Client: What surface does this nanobody cover on its target, a heavy metal-associated domain-containing protein from Eubacteriales?

Consultant: A largely helical face and neighbouring loops, where hydrophobic side chains lie among lysines. All structures and binding effects here are computed predictions, not measurements.

Target: MGFKSKMVDKLIKFKVYKYVPGKVIIEMKCLKMISSKHRNYEIFLQRAIMKLKGVTKIEFDLYKGYATINYDENKQNKENIIKWIGSVKSIGIDNLDLIRSYGDKNLDYVVEVIEKKLDKESKKYMLK

Starting nanobody: QVQLVESGGGSVQAGGSLRLSCAASGRISGISIFAWFRQAPGKERENVAVIAWEVDETYYAESVKGRFTISRDNAKNTVYLQMNSLKPEDTAVYYCAAMYFNLSDDLGPSSFDYWGQGTQVTVSS

A model of the two together, with the target as the first chain:
């Protein structure tokens, strides 16, 4: 396993930093790696997380590496939000070649492909 | 822009030690990988050691493993290269380099976005 692969494995880990009812803060070191060349990825990540029913707001602190997620407790719970973030990560990893090949050239195309996959996956995390 | 300034070069006898420093300044947010390269007269610039800025990962060229140590002080925005058991073949201009993260496996010179001016290391027999 090469240097960059080992680096990625450590960067994509995330954990709950803080939780109160209706709000969860996730620490993700990979957010700190978003450069001025890739700021559009922040918008895409926000849209991806917002696809989960019940999530009402998402904010990033790229300096600290935090994602703050607000949600309606009548429509979603913390456990499903954490699993959803894991699914968003997995879908991104499974499509790294697409992101690398077209992310700078045509972000709208990458978003269209990945968002169809996210829409399908998000249905698994509906409260019943 | 990012500026990289090397220091700590000089002359030493074989078997000796030197410590190089690389101070980074400017818009360093998002820089994720730092490296030391070297270039001897008549040779191509080669990767010596690499360090990740936010996680504990390093890489060393085979020719320097066990003798050189790359390290960082994030509070000072500084990267170091501790060079022990120096040999005459370590004689070169040493360069600090930095890059934004990308998914390429390449750690060659063309992958790096910013470079220092270089510092001379001379190891006499």
């Amino acid at each position: 396993m090469g240097f960059k692969s080992k680096m990625v494995d450590k960067l994509i880990k995330f954990k709950v930093y803080k939780y109160v009812p209706g709000k969860v803060i996730i620490e993700m070191k990979c957010l700190k790696m978003i450069s001025s060349k890739h700021r559009n990825y922040e918008i895409f990540l926000q849209r991806a997380i917002m696809k989960l029913k019940g999530v009402t707001k998402i904010e990033f602190d790229l300096y600290k590496g935090y994602a703050t997620i607000n949600y309606d407790e009548n429509k979603q719970n913390k456990e499903n939000i954490i699993k959803w973030i894991g699914s968003v990560k997995s879908i991104g990893i499974d499509n790294l070649d697409l992101i690398r090949s077209y992310g700078d050239k045509n972000l709208d195309y990458v978003v269209e492909v990945i968002e169809k996959k996210l829409d399908k996956e998000s249905k698994k995390y509906m409260l019943k | 822009q990012v500026q990289l300034v090397e220091s700590g070069g000089g002359s030493v006898q074989a078997g000796g030690s030197l410590r190089l420093s690389c101070a980074a300044s400017g818009r360093i947010s998002g820089i994720s990988i730092f490296a030391w390269f070297r270039q001897a007269p008549g040779k191509e610039r080669e990767n010596v050691a690499v360090i990740a800025w936010e996680v504990d990962e390093t890489y060393y060229a085979e020719s320097v493993k066990g003798r050189f140590t790359i390290s960082r002080d994030n509070a000072k925005n500084t990267v170091y290269l501790q060079m022990n058991s120096l040999k005459p073949e370590d004689t070169a201009v040493y360069y600090c380099a930095a890059m934004y993260f990308n998914l390429s496996d390449d750690l060659g010179p063309s992958s790096f976005d910013y470079w220092g001016q270089g510092t001379q290391v001379t190891v006499s027999s």

Client: Numbering sequentially along each chain, what does the binder edit I33A do in CDR1?

Consultant: It gives a predicted gain and becomes the current lead. Ile33 touches the target's Phe3, Lys4 and Met7, while alanine keeps only Phe3. A smaller side chain may let the loops settle better, since the binder's Ser32 shifts to Met7 and its Phe101 reaches the target's Met33.

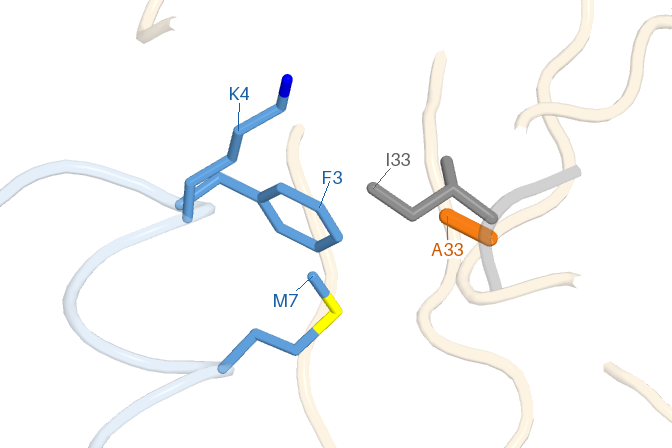
I33A beside target Phe3, Lys4 and Met7, with the old side chain gray, the new one orange and target residues blue. Throughout, dashed lines are the polar contacts of just the one model drawn; a bond that most other predictions lack is treated as absent in the text.

Client: And G30A+S32A+F101I on top of that?

Consultant: This is predicted to improve binding, so all three carry forward. In CDR3, Ile101 trades the target's Met7 and Val8 for Leu11, keeps Met33 and adds a backbone-to-backbone hydrogen bond with it. Ala30 stays peripheral, Ala32 keeps Met7, and the binder's Arg27 gains target Tyr63. Isoleucine may seat the loop better, but no edit is isolated.

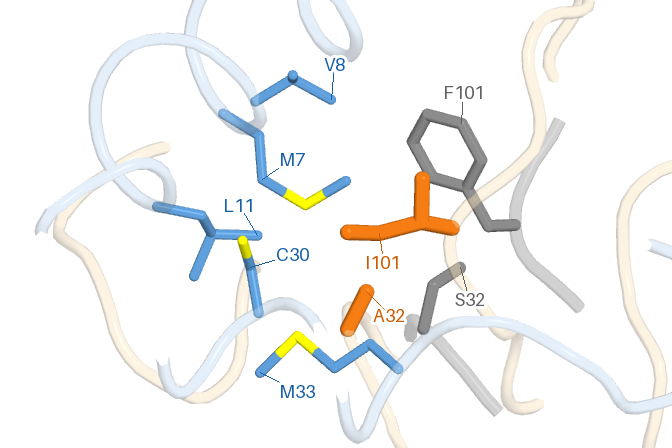
F101I and S32A with target Met7, Val8, Leu11, Cys30 and Met33.

Client: What about I31M+S104D?

Consultant: The pair brings a predicted gain and joins the current lead. Binder residue 31 only grazes the target's Met33 either way. In CDR3, Asp104 replaces serine's hydrogen bonds to target Lys4 with a salt bridge. Charge pairing is the likelier cause, though the edits come together.

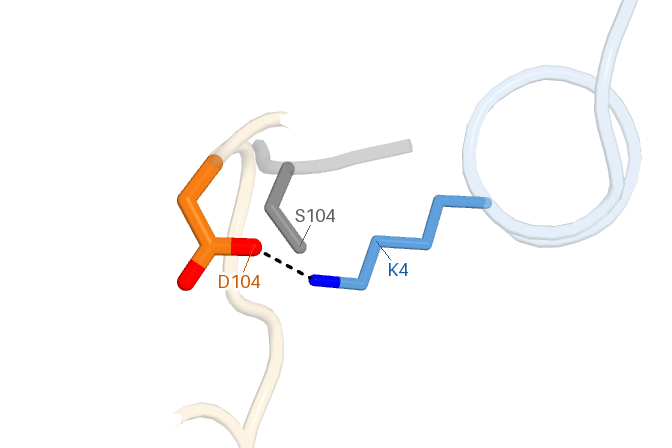
S104D next to target Lys4.

Client: How does S29Q+A52S+D113E compare?

Consultant: Predicted binding is essentially unchanged, and the current lead stays. Gln29 remains at the margin, Ser52 in CDR2 meets the target's Met7 as alanine does, and Glu113 preserves the salt bridge to target Lys37. Similar contacts plausibly explain the tie.

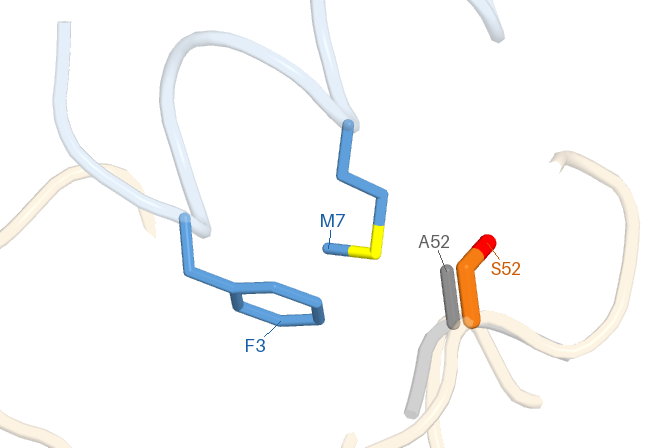
A52S near target Phe3 and Met7.

Client: What happens with E57D+I101F+S111N?

Consultant: A large predicted loss, so none is kept. The shorter Asp57 retains the salt bridge to target Lys10 but loses Lys6, and Asn111 gives up serine's hydrogen bond to Lys4. Phe101 swaps the target's Leu11 for Val8 and Tyr41. The binder's Ala32, Ala33 and Val55 also lose contacts at Phe3 or Met7, suggesting a disturbed fit.

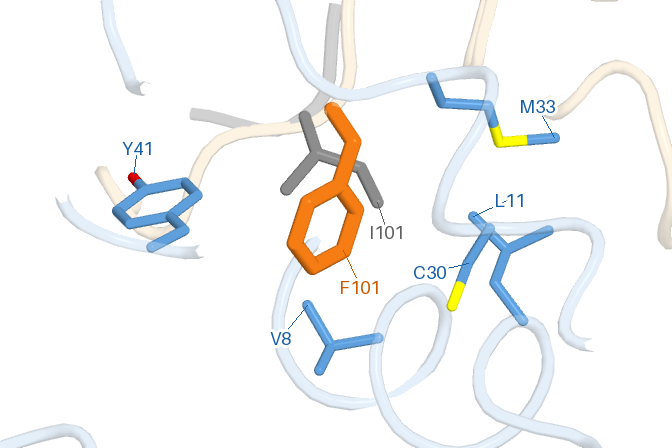
I101F among target Val8, Leu11, Cys30, Met33 and Tyr41.

Client: And A30Y+A32V+A52F?

Consultant: They are predicted to impair binding severely and are dropped. No reliable pose emerges, so the new contacts are unknown. The binder's Ala32 and Ala52 sit against target Met7, where extra bulk may not fit, though Tyr30 could also contribute.

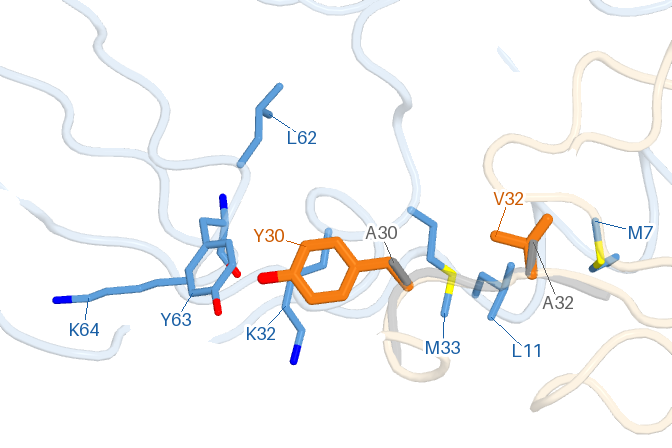
A30Y and A32V, laid onto the earlier pose, with target Met7, Leu11, Lys32, Met33 and Tyr63.

Client: What does E54I do alone?

Consultant: It causes a large predicted loss, leaving glutamate in place. This CDR2 residue moves from the target's Met33 to Leu11 and Lys32, while the binder's Arg27 leaves Tyr63 for His38. Isoleucine seems to shift the pose, and it removes a charge suited to this lysine-rich surface.

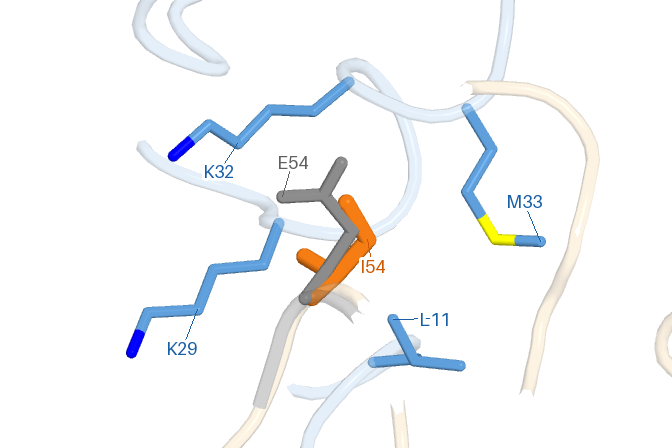
E54I with target Leu11, Lys29, Lys32 and Met33, the old binder laid onto the new pose.

Client: How about D106W in CDR3?

Consultant: It is predicted to impair binding and is not kept. Asp106 has a backbone hydrogen bond with target Lys4, whereas tryptophan spreads over Phe3, Lys4, Met7 and Leu11. The binder's Ala32, Ala33 and Val55 lose contacts on that helix, so the ring appears to displace existing packing.

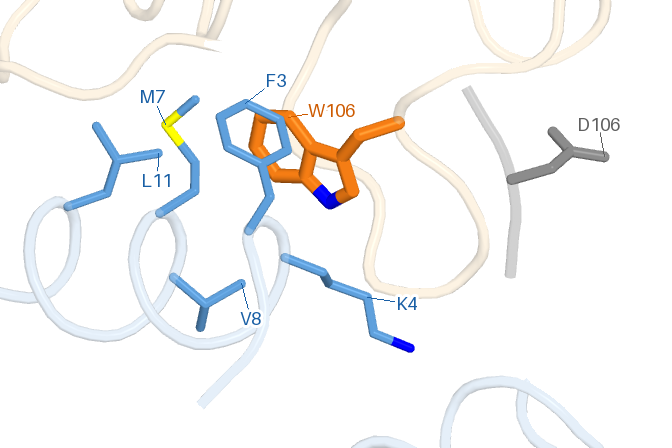
D106W with target Phe3, Lys4, Met7, Val8 and Leu11, the old binder laid onto the new pose.

Client: And S29N+A32E?

Consultant: The predicted loss is large, and the current lead stands. Residue 29 stays peripheral. Glu32 extends beyond the target's Met7 to Leu11 and forms a salt bridge with Lys4, but the binder's Ala33 loses Phe3 and its Ile101 loses Leu11. A charge crowded into this hydrophobic patch probably costs more than the bridge returns.

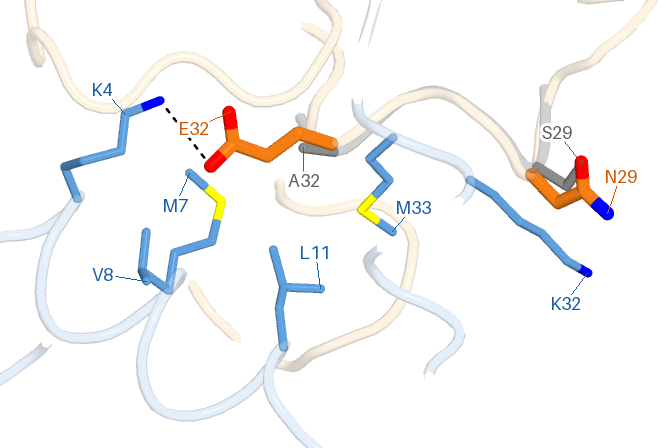
A32E and S29N with target Lys4, Met7, Leu11, Lys32 and Met33.

Client: What comes of R27N+I101D?

Consultant: A steep predicted loss, with no dependable pose, so both are discarded. Asparagine lacks the reach of Arg27, which hydrogen-bonds to the backbone of target Tyr63. Aspartate would put a charge where Ile101 meets the target's hydrophobic Leu11 and Met33. Either could be responsible.

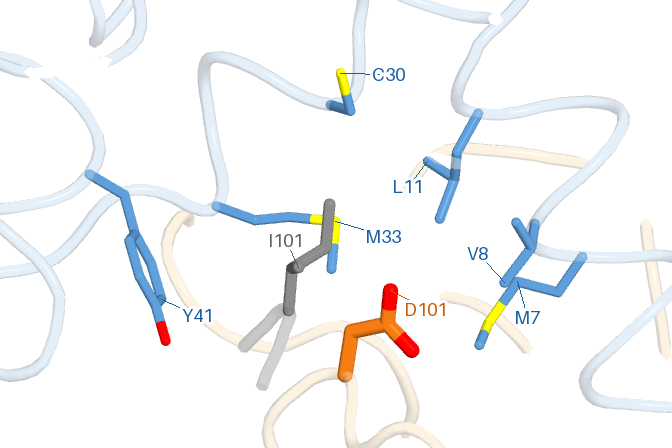
I101D near target Met7, Val8, Leu11, Met33 and Tyr41.

Client: And A33I+A52M?

Consultant: This variant is predicted to impair binding greatly and is set aside, its pose unresolved. The two alanines face the target's Phe3 and Met7, so crowding is plausible. Restoring Ile33 undoes an earlier gain, but the starting design accommodates it, suggesting that Met52 or the combination matters.

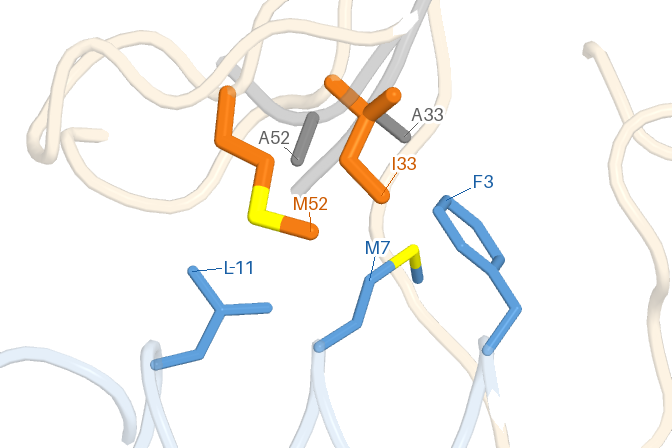
A52M and A33I with target Phe3, Met7 and Leu11.

Client: What if side chains shrink, as in R27K+V55A+Y100S?

Consultant: That gives a predicted loss, and the current lead remains. The binder's Lys27 loses the hydrogen bond to target Tyr63, and Ala55 keeps Lys10 and Leu11 but misses Met7. Ser100 only brushes the target's Met33 and Ser35, which tyrosine covers. Each thins the interface, so the cost may be shared.

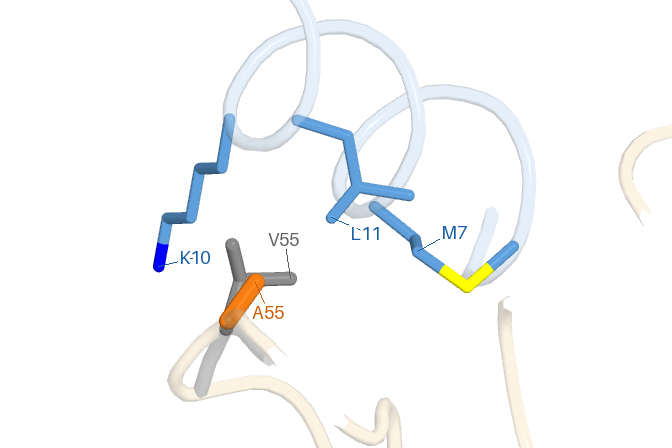
V55A beside target Met7, Lys10 and Leu11.

Client: How does Y100T+L103Q+D106Q fare in CDR3?

Consultant: It shows a large predicted loss and is not adopted. Thr100 has no stable contact, Gln103 leaves the target's Tyr41 for Arg100, and Gln106 keeps the backbone bond to Lys4. The binder's Ile101 also loses Leu11 and its bond to target Met33, suggesting that its neighbours help position it.

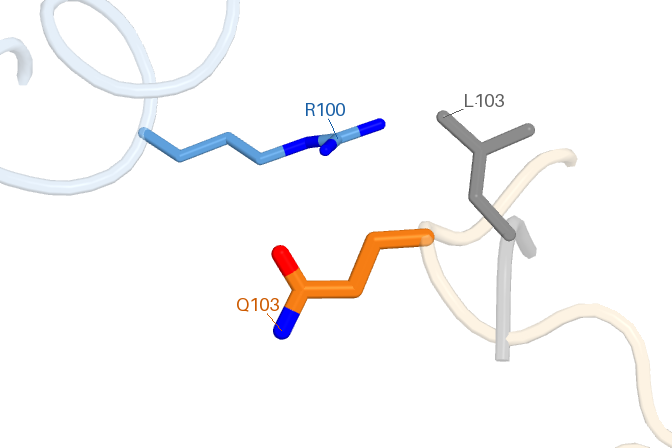
L103Q with target Arg100, the old binder laid onto the new pose.

Client: And A32S+I101F+D104S?

Consultant: These reversions are predicted to impair binding, so they are left out. Ser32 loosens from target Met7, and Ser104 trades the Lys4 salt bridge for a backbone hydrogen bond. Phe101 keeps isoleucine's contacts and adds the target's Val8, Ile12 and Tyr41, which apparently cannot offset losses elsewhere.

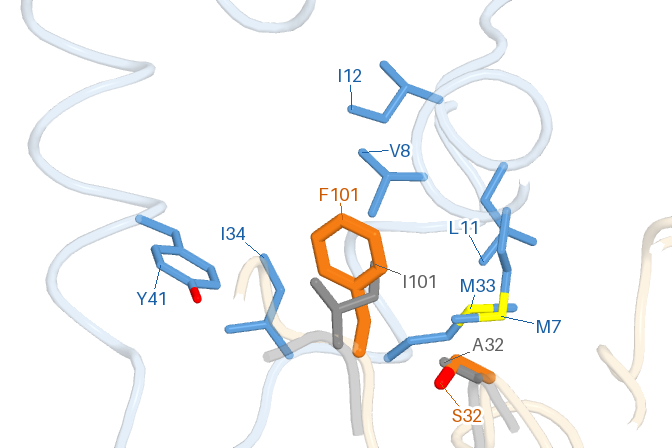
I101F and A32S with target Met7, Val8, Leu11, Ile12, Met33 and Tyr41.

Client: What about E57K+T58L+M99W?

Consultant: The result is a large predicted loss without a trustworthy pose, and none carries forward. The binder's Glu57 pairs with target Lys10 and touches Lys6, so lysine would probably be repelled. Tryptophan may also crowd target Lys4, where Met99 rests, while Thr58 has little contact to lose.

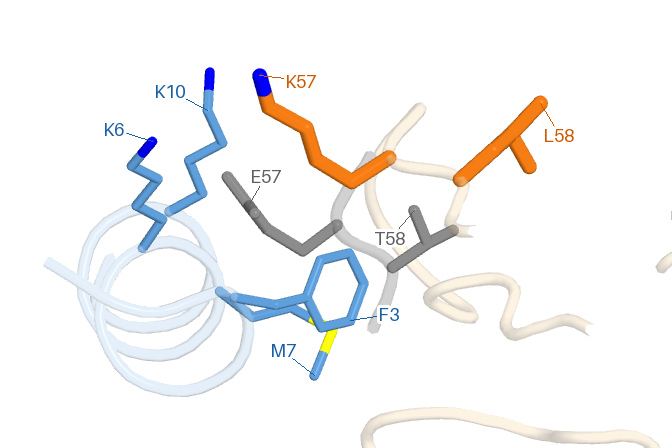
E57K and T58L near target Phe3, Lys6, Met7 and Lys10.

Client: And I101Y?

Consultant: It is predicted to impair binding sharply, so isoleucine stays. Tyr101 touches only the target's Val8, giving up Leu11, Met33 and the backbone bond, while the binder's Arg27 loses Tyr63. Phenylalanine can keep that backbone bond, so the hydroxyl may be harder to accommodate than the ring.

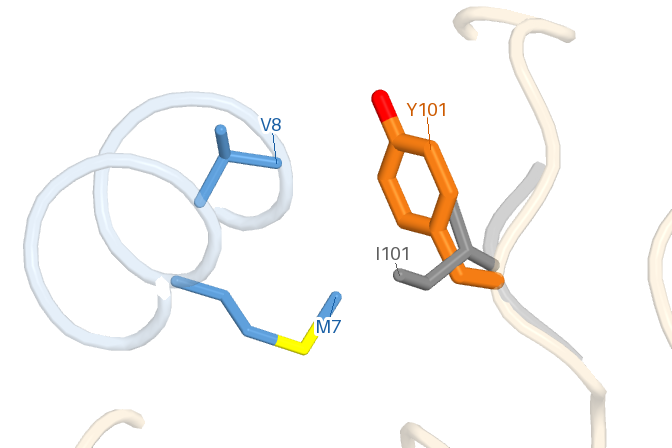
I101Y with target Met7 and Val8, the old binder laid onto the new pose.

Client: Which design is best overall?

Consultant: The one carrying G30A+I31M+S32A+I33A+F101I+S104D, with a large predicted gain over the start and a confidently modelled interface.

Final nanobody: QVQLVESGGGSVQAGGSLRLSCAASGRISAMAAFAWFRQAPGKERENVAVIAWEVDETYYAESVKGRFTISRDNAKNTVYLQMNSLKPEDTAVYYCAAMYINLDDDLGPSSFDYWGQGTQVTVSS

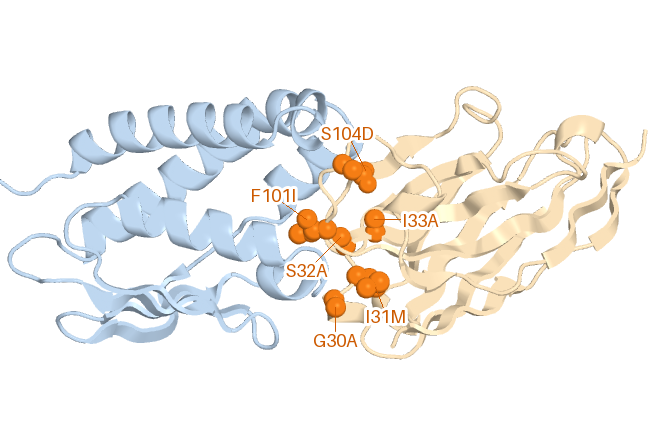
The final complex, target pale blue and binder pale orange, with side chains that differ from the start as orange spheres.

Client: So what does this target want from a binder?

Consultant: The predictions favor a close fit over its Phe3, Met7, Leu11 and Met33. That means small binder residues at 32, 33 and 52, valine at 55, and isoleucine at 101, with its backbone bonded to Met33. Around this core, they favor acids facing target lysines: Glu57 at Lys10, Asp104 at Lys4 and Asp113 at Lys37. The binder's Glu54 and Asp106 are worth keeping, as, on evidence from combined edits, are Arg27, Tyr100 and Leu103.

They argue against bulk or charge in the core, tyrosine at 101, isoleucine at 54, tryptophan at 106 and probably a positive charge at 57. New contacts tend not to improve predicted binding when they displace existing ones.